# Reading a minibinder's interface with TusA

The starting design is an 84-residue minibinder that lays its fourth strand alongside a strand of the bacterial sulfurtransferase TusA and rests its second helix on the neighbouring surface.

Target sequence: MTTPVATLDFSGMSCPAPLVGAKRVVDDLQPGQTLVLISDCPGTPDDLAAWAKVTGHEVLATEKQAGGKTAFTIRKGGGEKRRVNVTLDIRGVSCPGPIVEAKRLLDAMRPGEVLLLISNCPGSPSDVRAWTKGGAIELEAAVEAGRGSHEFYLKKN

Starting binder: PSKMERIKRRLEEFFERELDLKKFEIEVFFKDENTVMARIRNKRSGKLNYIHVTKDSVSIIPKDREVPRLVALILKIVYDVREQ

Computed backbone of the complex, before any changes:
Amino acid sequence: MTTPVATLDFSGMSCPAPLVGAKRVVDDLQPGQTLVLISDCPGTPDDLAAWAKVTGHEVLATEKQAGGKTAFTIRKGGGEKRRVNVTLDIRGVSCPGPIVEAKRLLDAMRPGEVLLLISNCPGSPSDVRAWTKGGAIELEAAVEAGRGSHEFYLKKN
Amino acid sequence: PSKMERIKRRLEEFFERELDLKKFEIEVFFKDENTVMARIRNKRSGKLNYIHVTKDSVSIIPKDREVPRLVALILKIVYDVREQ
């Protein structure tokens, strides 16, 4: 029964702002510490699930509140962090550059390895979805990181 | 020499061969006992490109278009050393 270090109320703010705010605080927590996030954005549950899946953080509780709000209790760590073999942080490069470079990297990677692609060009989400439909590359998670940034976890099959 | 020391040496030789040293200033060093870091500075723009290598991962933060093209070759170097 750990007292949360903070309660962050992002009611009225659109996704992904609640997730981005929570991520910023959780990054500075010690393992086992908790945070409460309040959000009324419909996408927050899915955002948190994707983020928790790749980081090994846990959503310990989900409680509905008045006014369409939901409170999420988040614990740093406790789960298994997604293994990443290669990270490409290519923010600042215009589309289609991020996809072109990601394809070059994945060609050199081994089956089963995971690339973390970090991009902020507006076309990346649709480009990644189109690219991964074929199944040779699996999109395991997409996490919004604020300021138009996305983090794509791409597994080579 | 350790695998990380061999990676550092291979990367030094690689960058010296593949990057124009008139354009780029290159430093390869141990950030800590488990991490080799390459810092590649564009002398004209001041832009910094970073490559971090551990025994299990490679991270690349490019700012110049010459750097992303090298990443596949850097992976081959890392994989070669890991398999020795």

Binder residues V58 and I60 form backbone hydrogen bonds with the target's N85, T87 and D89, while the helix runs past the target's E101, L105 and R110. All structures and binding effects here are computed, not measured. Each mutant is compared with the parent sequence, the best design up to that point.

## 1. Y79→K

Binder Y79, on the second helix, leans on target R110 and hydrogen-bonds to target E113. What does Y79→K do?

The predicted effect is strongly negative, and tyrosine stays. No reliable bound arrangement emerges. Lysine's charge suits E113, but its flexible chain may be a poor substitute for a flat surface against R110.

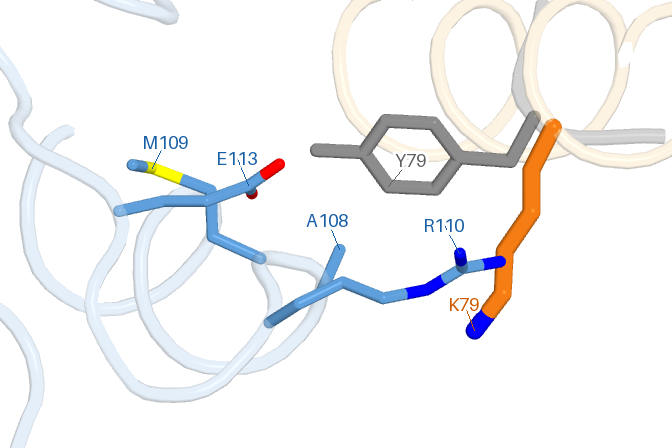
Y79→K is overlaid on the parent's pose, with the old side chain gray, the new one orange and target A108, M109, R110 and E113 blue. Each close-up shows one of several predicted models, with close polar atoms joined by dashes; some don't hold up in repeat predictions, and the text doesn't count them.

## 2. Y79→R

How does Y79→R fare in the same spot beside target R110 and E113?

It is predicted to be tolerated, with no clear gain, and is not kept. Arginine lies against R110 and forms a salt bridge with E113, while binder R69 meets target R104. Its flat, hydrogen-donating tip plausibly covers both of tyrosine's jobs, though it and binder R82 now sit near R110's like charge.

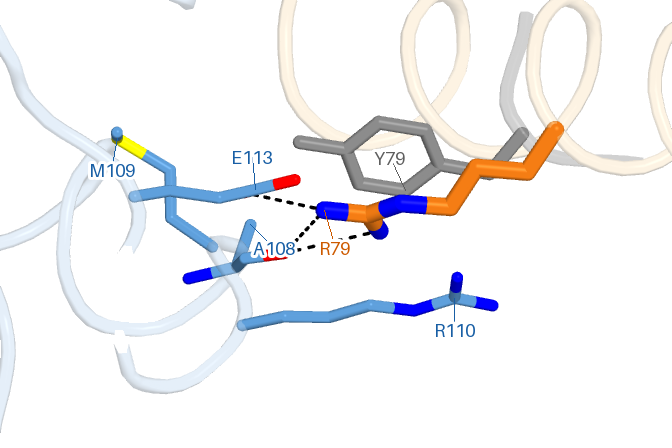
Y79→R is shown with target R110 and E113.

## 3. Y79→L

What if Y79→L offers target R110 and E113 a purely hydrophobic side chain?

The mutant ranks far lower and is dropped. Its placement on TusA is uncertain, perhaps because leucine is shorter and cannot hydrogen-bond to E113.

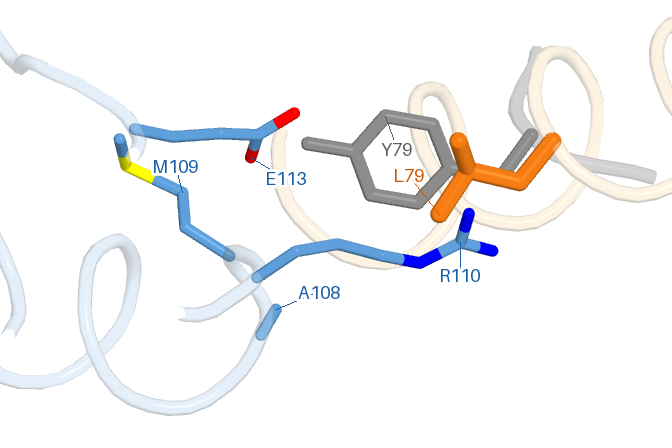
Y79→L is laid onto the parent's pose near target R110 and E113.

## 4. Y79→E

Can an acid, through Y79→E, take tyrosine's place against target R110 and E113?

The change is predicted to diminish binding sharply, so Y79 remains. No dependable complex is modelled. Repulsion from E113 and lost packing may outweigh any attraction to R110.

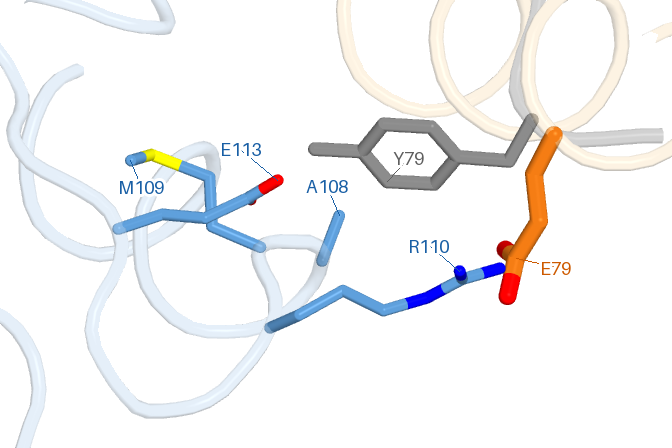
Y79→E is superimposed on the parent's pose beside target R110 and E113.

## 5. Y79→W

What happens when Y79→W enlarges the ring that meets target R110 and E113?

This is predicted to be very damaging and is set aside. The binder finds no convincing position. Tryptophan is flat and can donate a hydrogen bond, but its bulk and the location of its donor probably fit poorly.

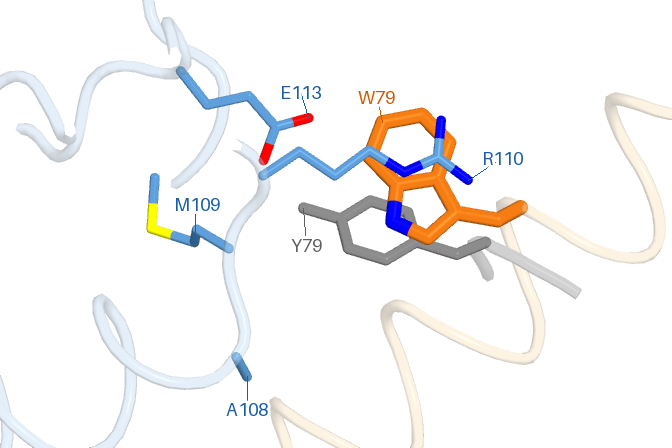
Y79→W appears with target A108, M109, R110 and E113.

## 6. S59→L and Y79→W

Binder S59, on the fourth strand, only grazes target T87. What comes of pairing S59→L with Y79→W at the target's R110 and E113?

The pair ranks far below the parent sequence, and neither change is kept. With no trustworthy complex to inspect, the simplest reading is that tryptophan remains harmful. Leucine's own effect is unknown.

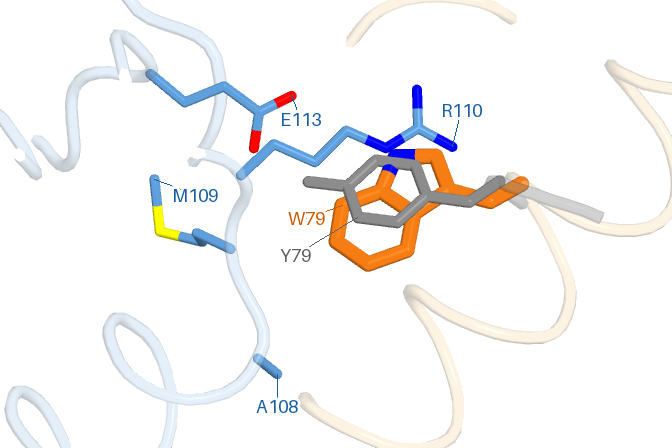
Y79→W from this pair is drawn near target R110 and E113.

## 7. K63→Y and L75→W

Binder loop residue K63 has no lasting target contact, while L75, on the second helix, rests on target V86. How do K63→Y and L75→W perform together?

Their predicted effect is severely negative, and the parent sequence stands. The docking is unresolved. Tryptophan may crowd the space around V86, but the changes cannot be judged separately.

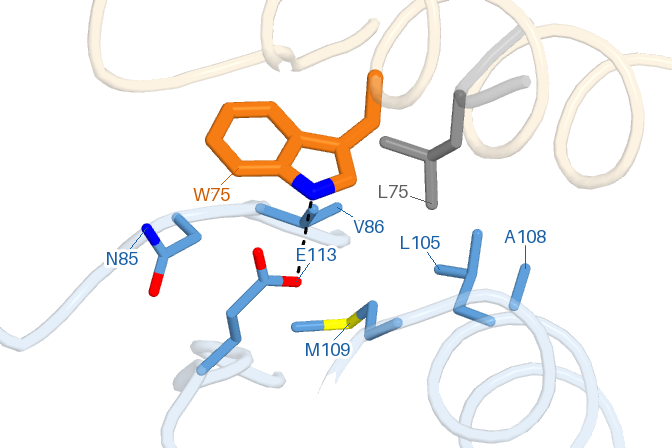
L75→W is shown among target V86, L105, A108 and M109.

## 8. I61→F and R69→V

Binder I61, on the fourth strand, lies against target D89, and helix residue R69 skims target E101 and R104. What follows from I61→F with R69→V?

The ranking hardly moves, and neither is adopted. F61 still meets D89 and V69 remains peripheral, so the interface seems to gain nothing new.

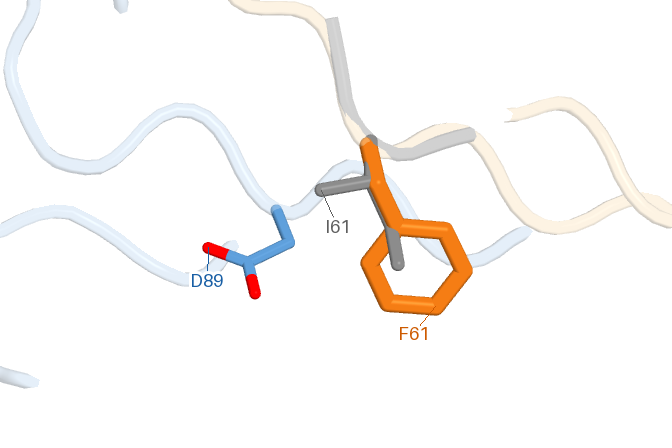
I61→F is shown beside target D89.

## 9. P62→N and Y79→F

Binder loop residue P62 sits on target L88, and Y79 hydrogen-bonds to target E113. What is the effect of P62→N with Y79→F?

Predicted binding is greatly diminished, and both are discarded. No firm placement results. Phenylalanine lacks the hydroxyl for E113, and asparagine may loosen the loop, so either could be responsible.

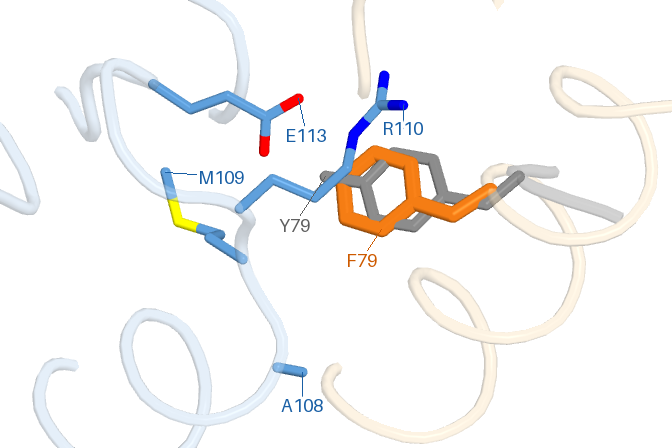
Y79→F is drawn with target R110 and E113.

## 10. D56→Y and P68→L

Binder loop residue D56 brushes target V84 and N85, while P68, on the second helix, contacts target E101. Where do D56→Y and P68→L leave the design?

It ranks far higher and becomes the parent sequence. L68 reaches target I90 as well as E101, whereas Y56 stays marginal. Binder V71 gains target L88, which binder I60 loses, and binder L75 gains target L105. Better hydrophobic seating of the helix is a likely explanation, although this mutant alone cannot divide the credit.

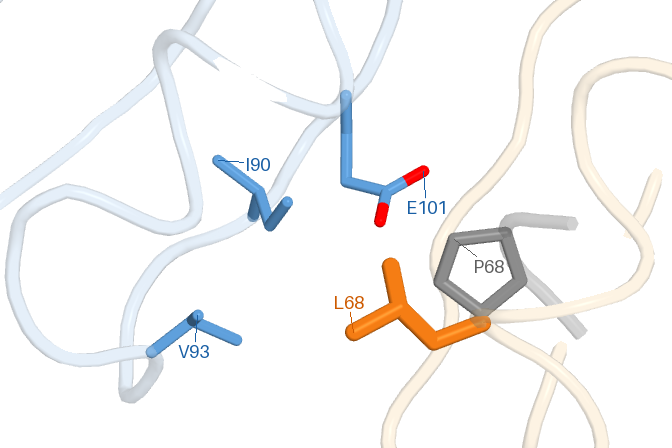
P68→L is shown with target I90, V93 and E101.

## 11. E83→D

Binder E83, at the helix's end, rests on target R110 and forms a salt bridge with it. Does shortening it by E83→D matter?

The predicted effect is neutral, and E83 stays. Aspartate keeps the salt bridge without the packing, suggesting that this packing contributes little.

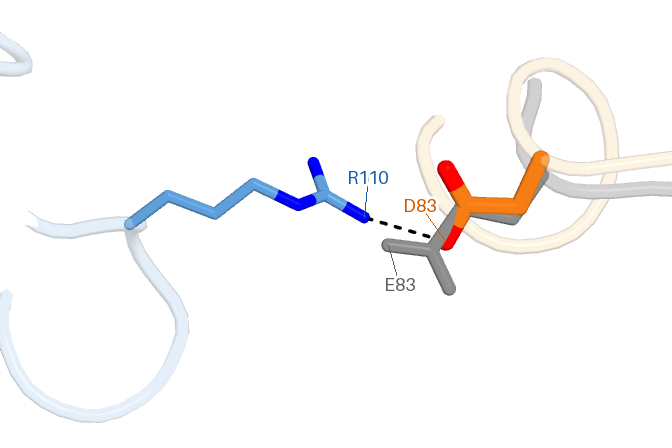
E83→D appears next to target R110.

## 12. K31→L

Binder K31, on the first strand, has no consistent partner on TusA. What does K31→L bring?

It is predicted to boost binding greatly and is carried forward. L31 settles against target L19 and K23. Binder F29 now meets target P16, and binder D32 forms a salt bridge with K23, despite nearing target D27. Replacing lysine probably removes repulsion from K23 and lets this face of the sheet cover a hydrophobic patch.

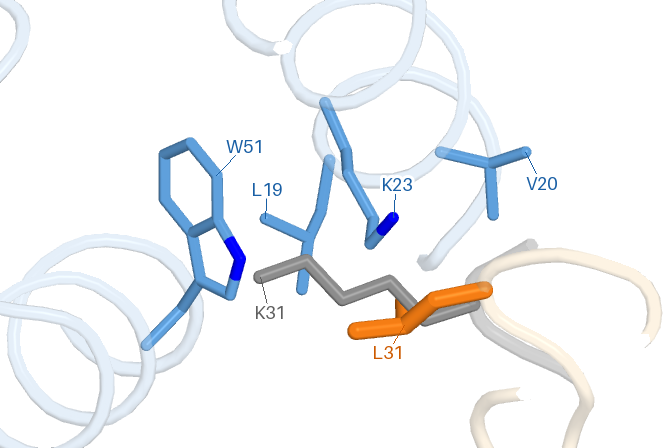
K31→L is shown with target L19, V20, K23 and W51, the old binder laid onto the new pose.

## 13. I60→F

Binder I60 pairs through its backbone with target T87 and D89. How does I60→F affect this strand position?

The change is predicted to be advantageous and joins the parent sequence. F60 keeps the backbone bonds and presses on target V86 and L105. Binder L75 gains target A108, while binder V71 loses target L88. The ring likely fills space between the target's strand and helix.

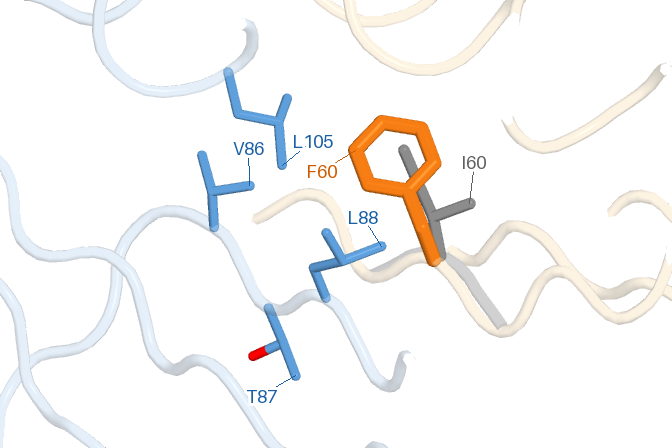
I60→F is drawn among target V86, T87, L88 and L105.

## 14. E83→P

What if E83→P replaces the acid that pairs with target R110?

The mutant ranks about level and is not retained. Proline scarcely reaches R110, but binder R82 gains a backbone hydrogen bond to it, despite their like charges. That may compensate, or the salt bridge may simply matter little.

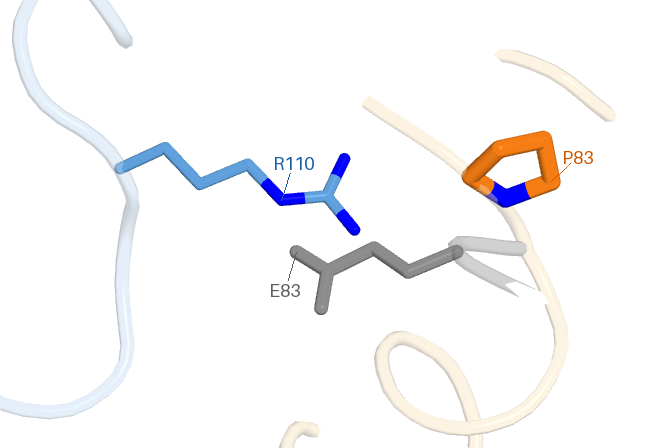
E83→P is shown near target R110.

## 15. F60→P

Binder F60 contacts target V86 and L105 and pairs with target T87 and D89. How does F60→P compare?

It is predicted to be highly damaging, so F60 stays. No credible bound structure appears. Proline lacks both the aromatic ring and a backbone NH, so it probably disrupts packing and strand pairing together.

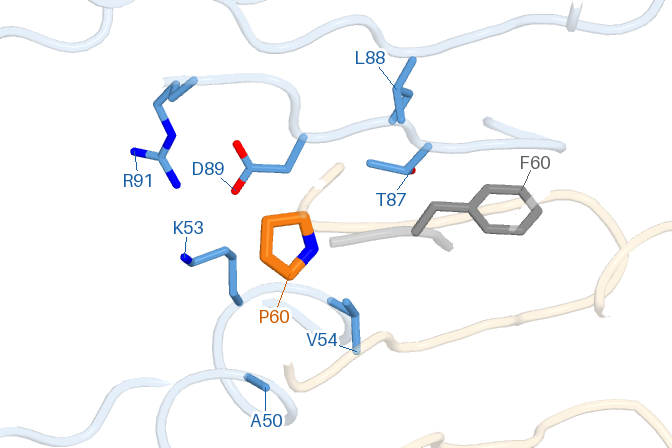
F60→P is overlaid on the parent's pose near target T87, L88 and D89.

## 16. F29→Y and L31→F

On the binder's first strand, F29 touches target P16, and L31 touches target L19 and K23. What do F29→Y and L31→F do together?

They rank far lower and are left behind. Both rings reach target V20, and F31 also reaches target W51. However, binder T35 loses target K23, and binder M37 loses target A50 and W51. The extra bulk may prop the second strand away, though neither change can be singled out.

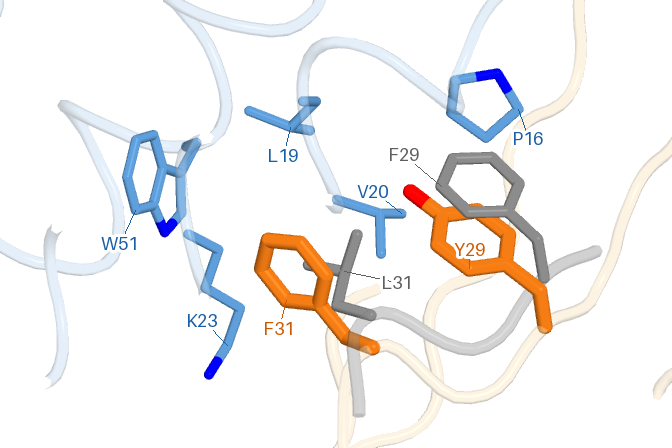
F29→Y and L31→F are shown with target P16, L19, V20, K23 and W51.

## 17. A72→Y

Binder A72, on the second helix, is just within reach of target R104, L105 and A108. What results from A72→Y?

Predicted binding is essentially unchanged, and alanine stays. Tyrosine lies against R104 and A108, but binder F60, L75 and Y79 lose their packing on target L105, A108 and R110, respectively. Gains and losses appear to cancel.

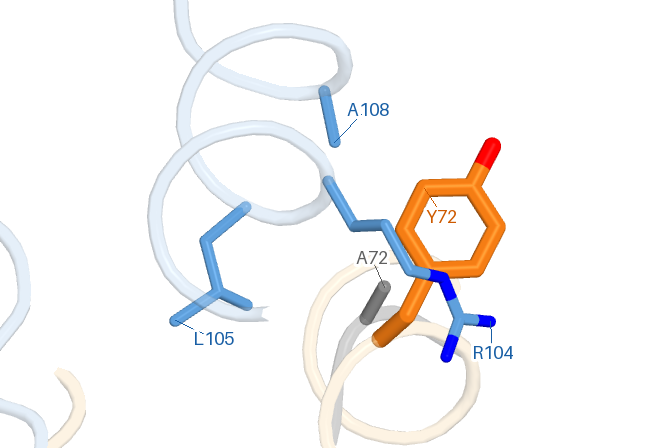
A72→Y is drawn with target R104, L105 and A108.

## 18. Y56→D

Binder Y56 makes only glancing contact with target V84 and N85. What happens when Y56→D restores the starting residue?

The reversal is predicted to be tolerated, without displacing the parent sequence. Aspartate is equally peripheral, which points to P68→L as the main source of mutant 10's gain.

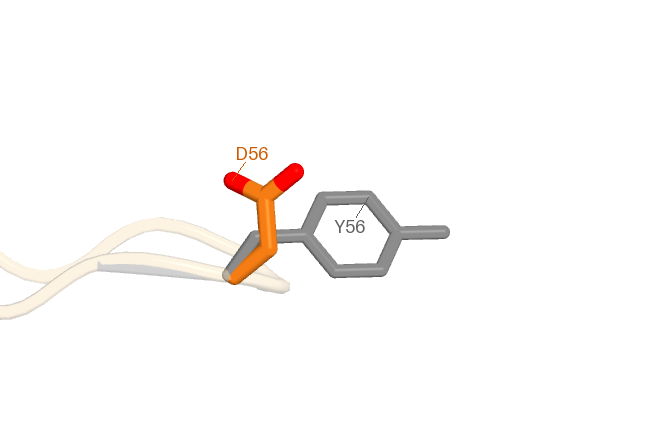
Y56→D is shown with no target residue close enough to draw.

## The overall picture

The best design is mutant 13, which carries K31→L, D56→Y, I60→F and P68→L. It ranks far higher than the start and has a confidently predicted interface.

Final binder: PSKMERIKRRLEEFFERELDLKKFEIEVFFLDENTVMARIRNKRSGKLNYIHVTKYSVSFIPKDREVLRLVALILKIVYDVREQ

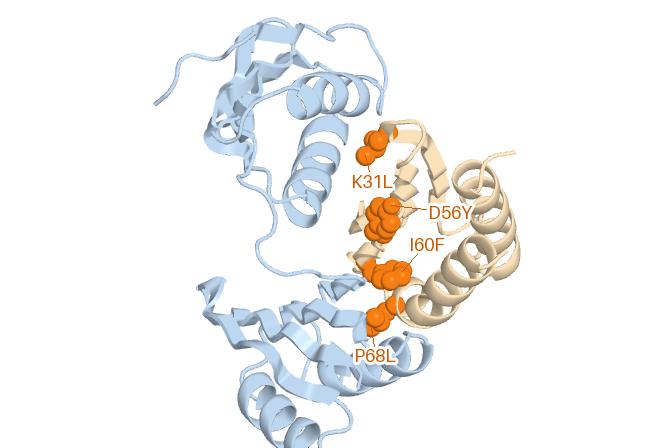
The final complex shows the target in pale blue, the binder in pale orange and the side chains that differ from the start as orange spheres.

The predictions favor a binder strand whose backbone, at positions 58 and 60, pairs with TusA's N85, T87 and D89. Around it they favor hydrophobic side chains: phenylalanine at 60 against target V86 and L105, leucine at 68 against target I90, and V71 and L75 over target L105. Position 79 appears to need a flat group that lies on target R110 and donates a hydrogen bond to target E113, as tyrosine or arginine does.

On the binder's sheet, they favor leucine at 31 against target L19 and K23, with F29 on target P16. M37, R39 and Y50 extend this face onto the target helix bearing D47, A50 and W51, though they are not tested individually. Binder positions 56, 61, 69, 72 and 83 accept the alternatives tried.

The changes to avoid, by these predictions, are proline at 60, lysine at 31, and lysine, leucine, glutamate or tryptophan at 79. Enlarging 29 and 31 together is also disfavored, and tryptophan at 75 is suspect: added bulk seems useful only where there is room for it.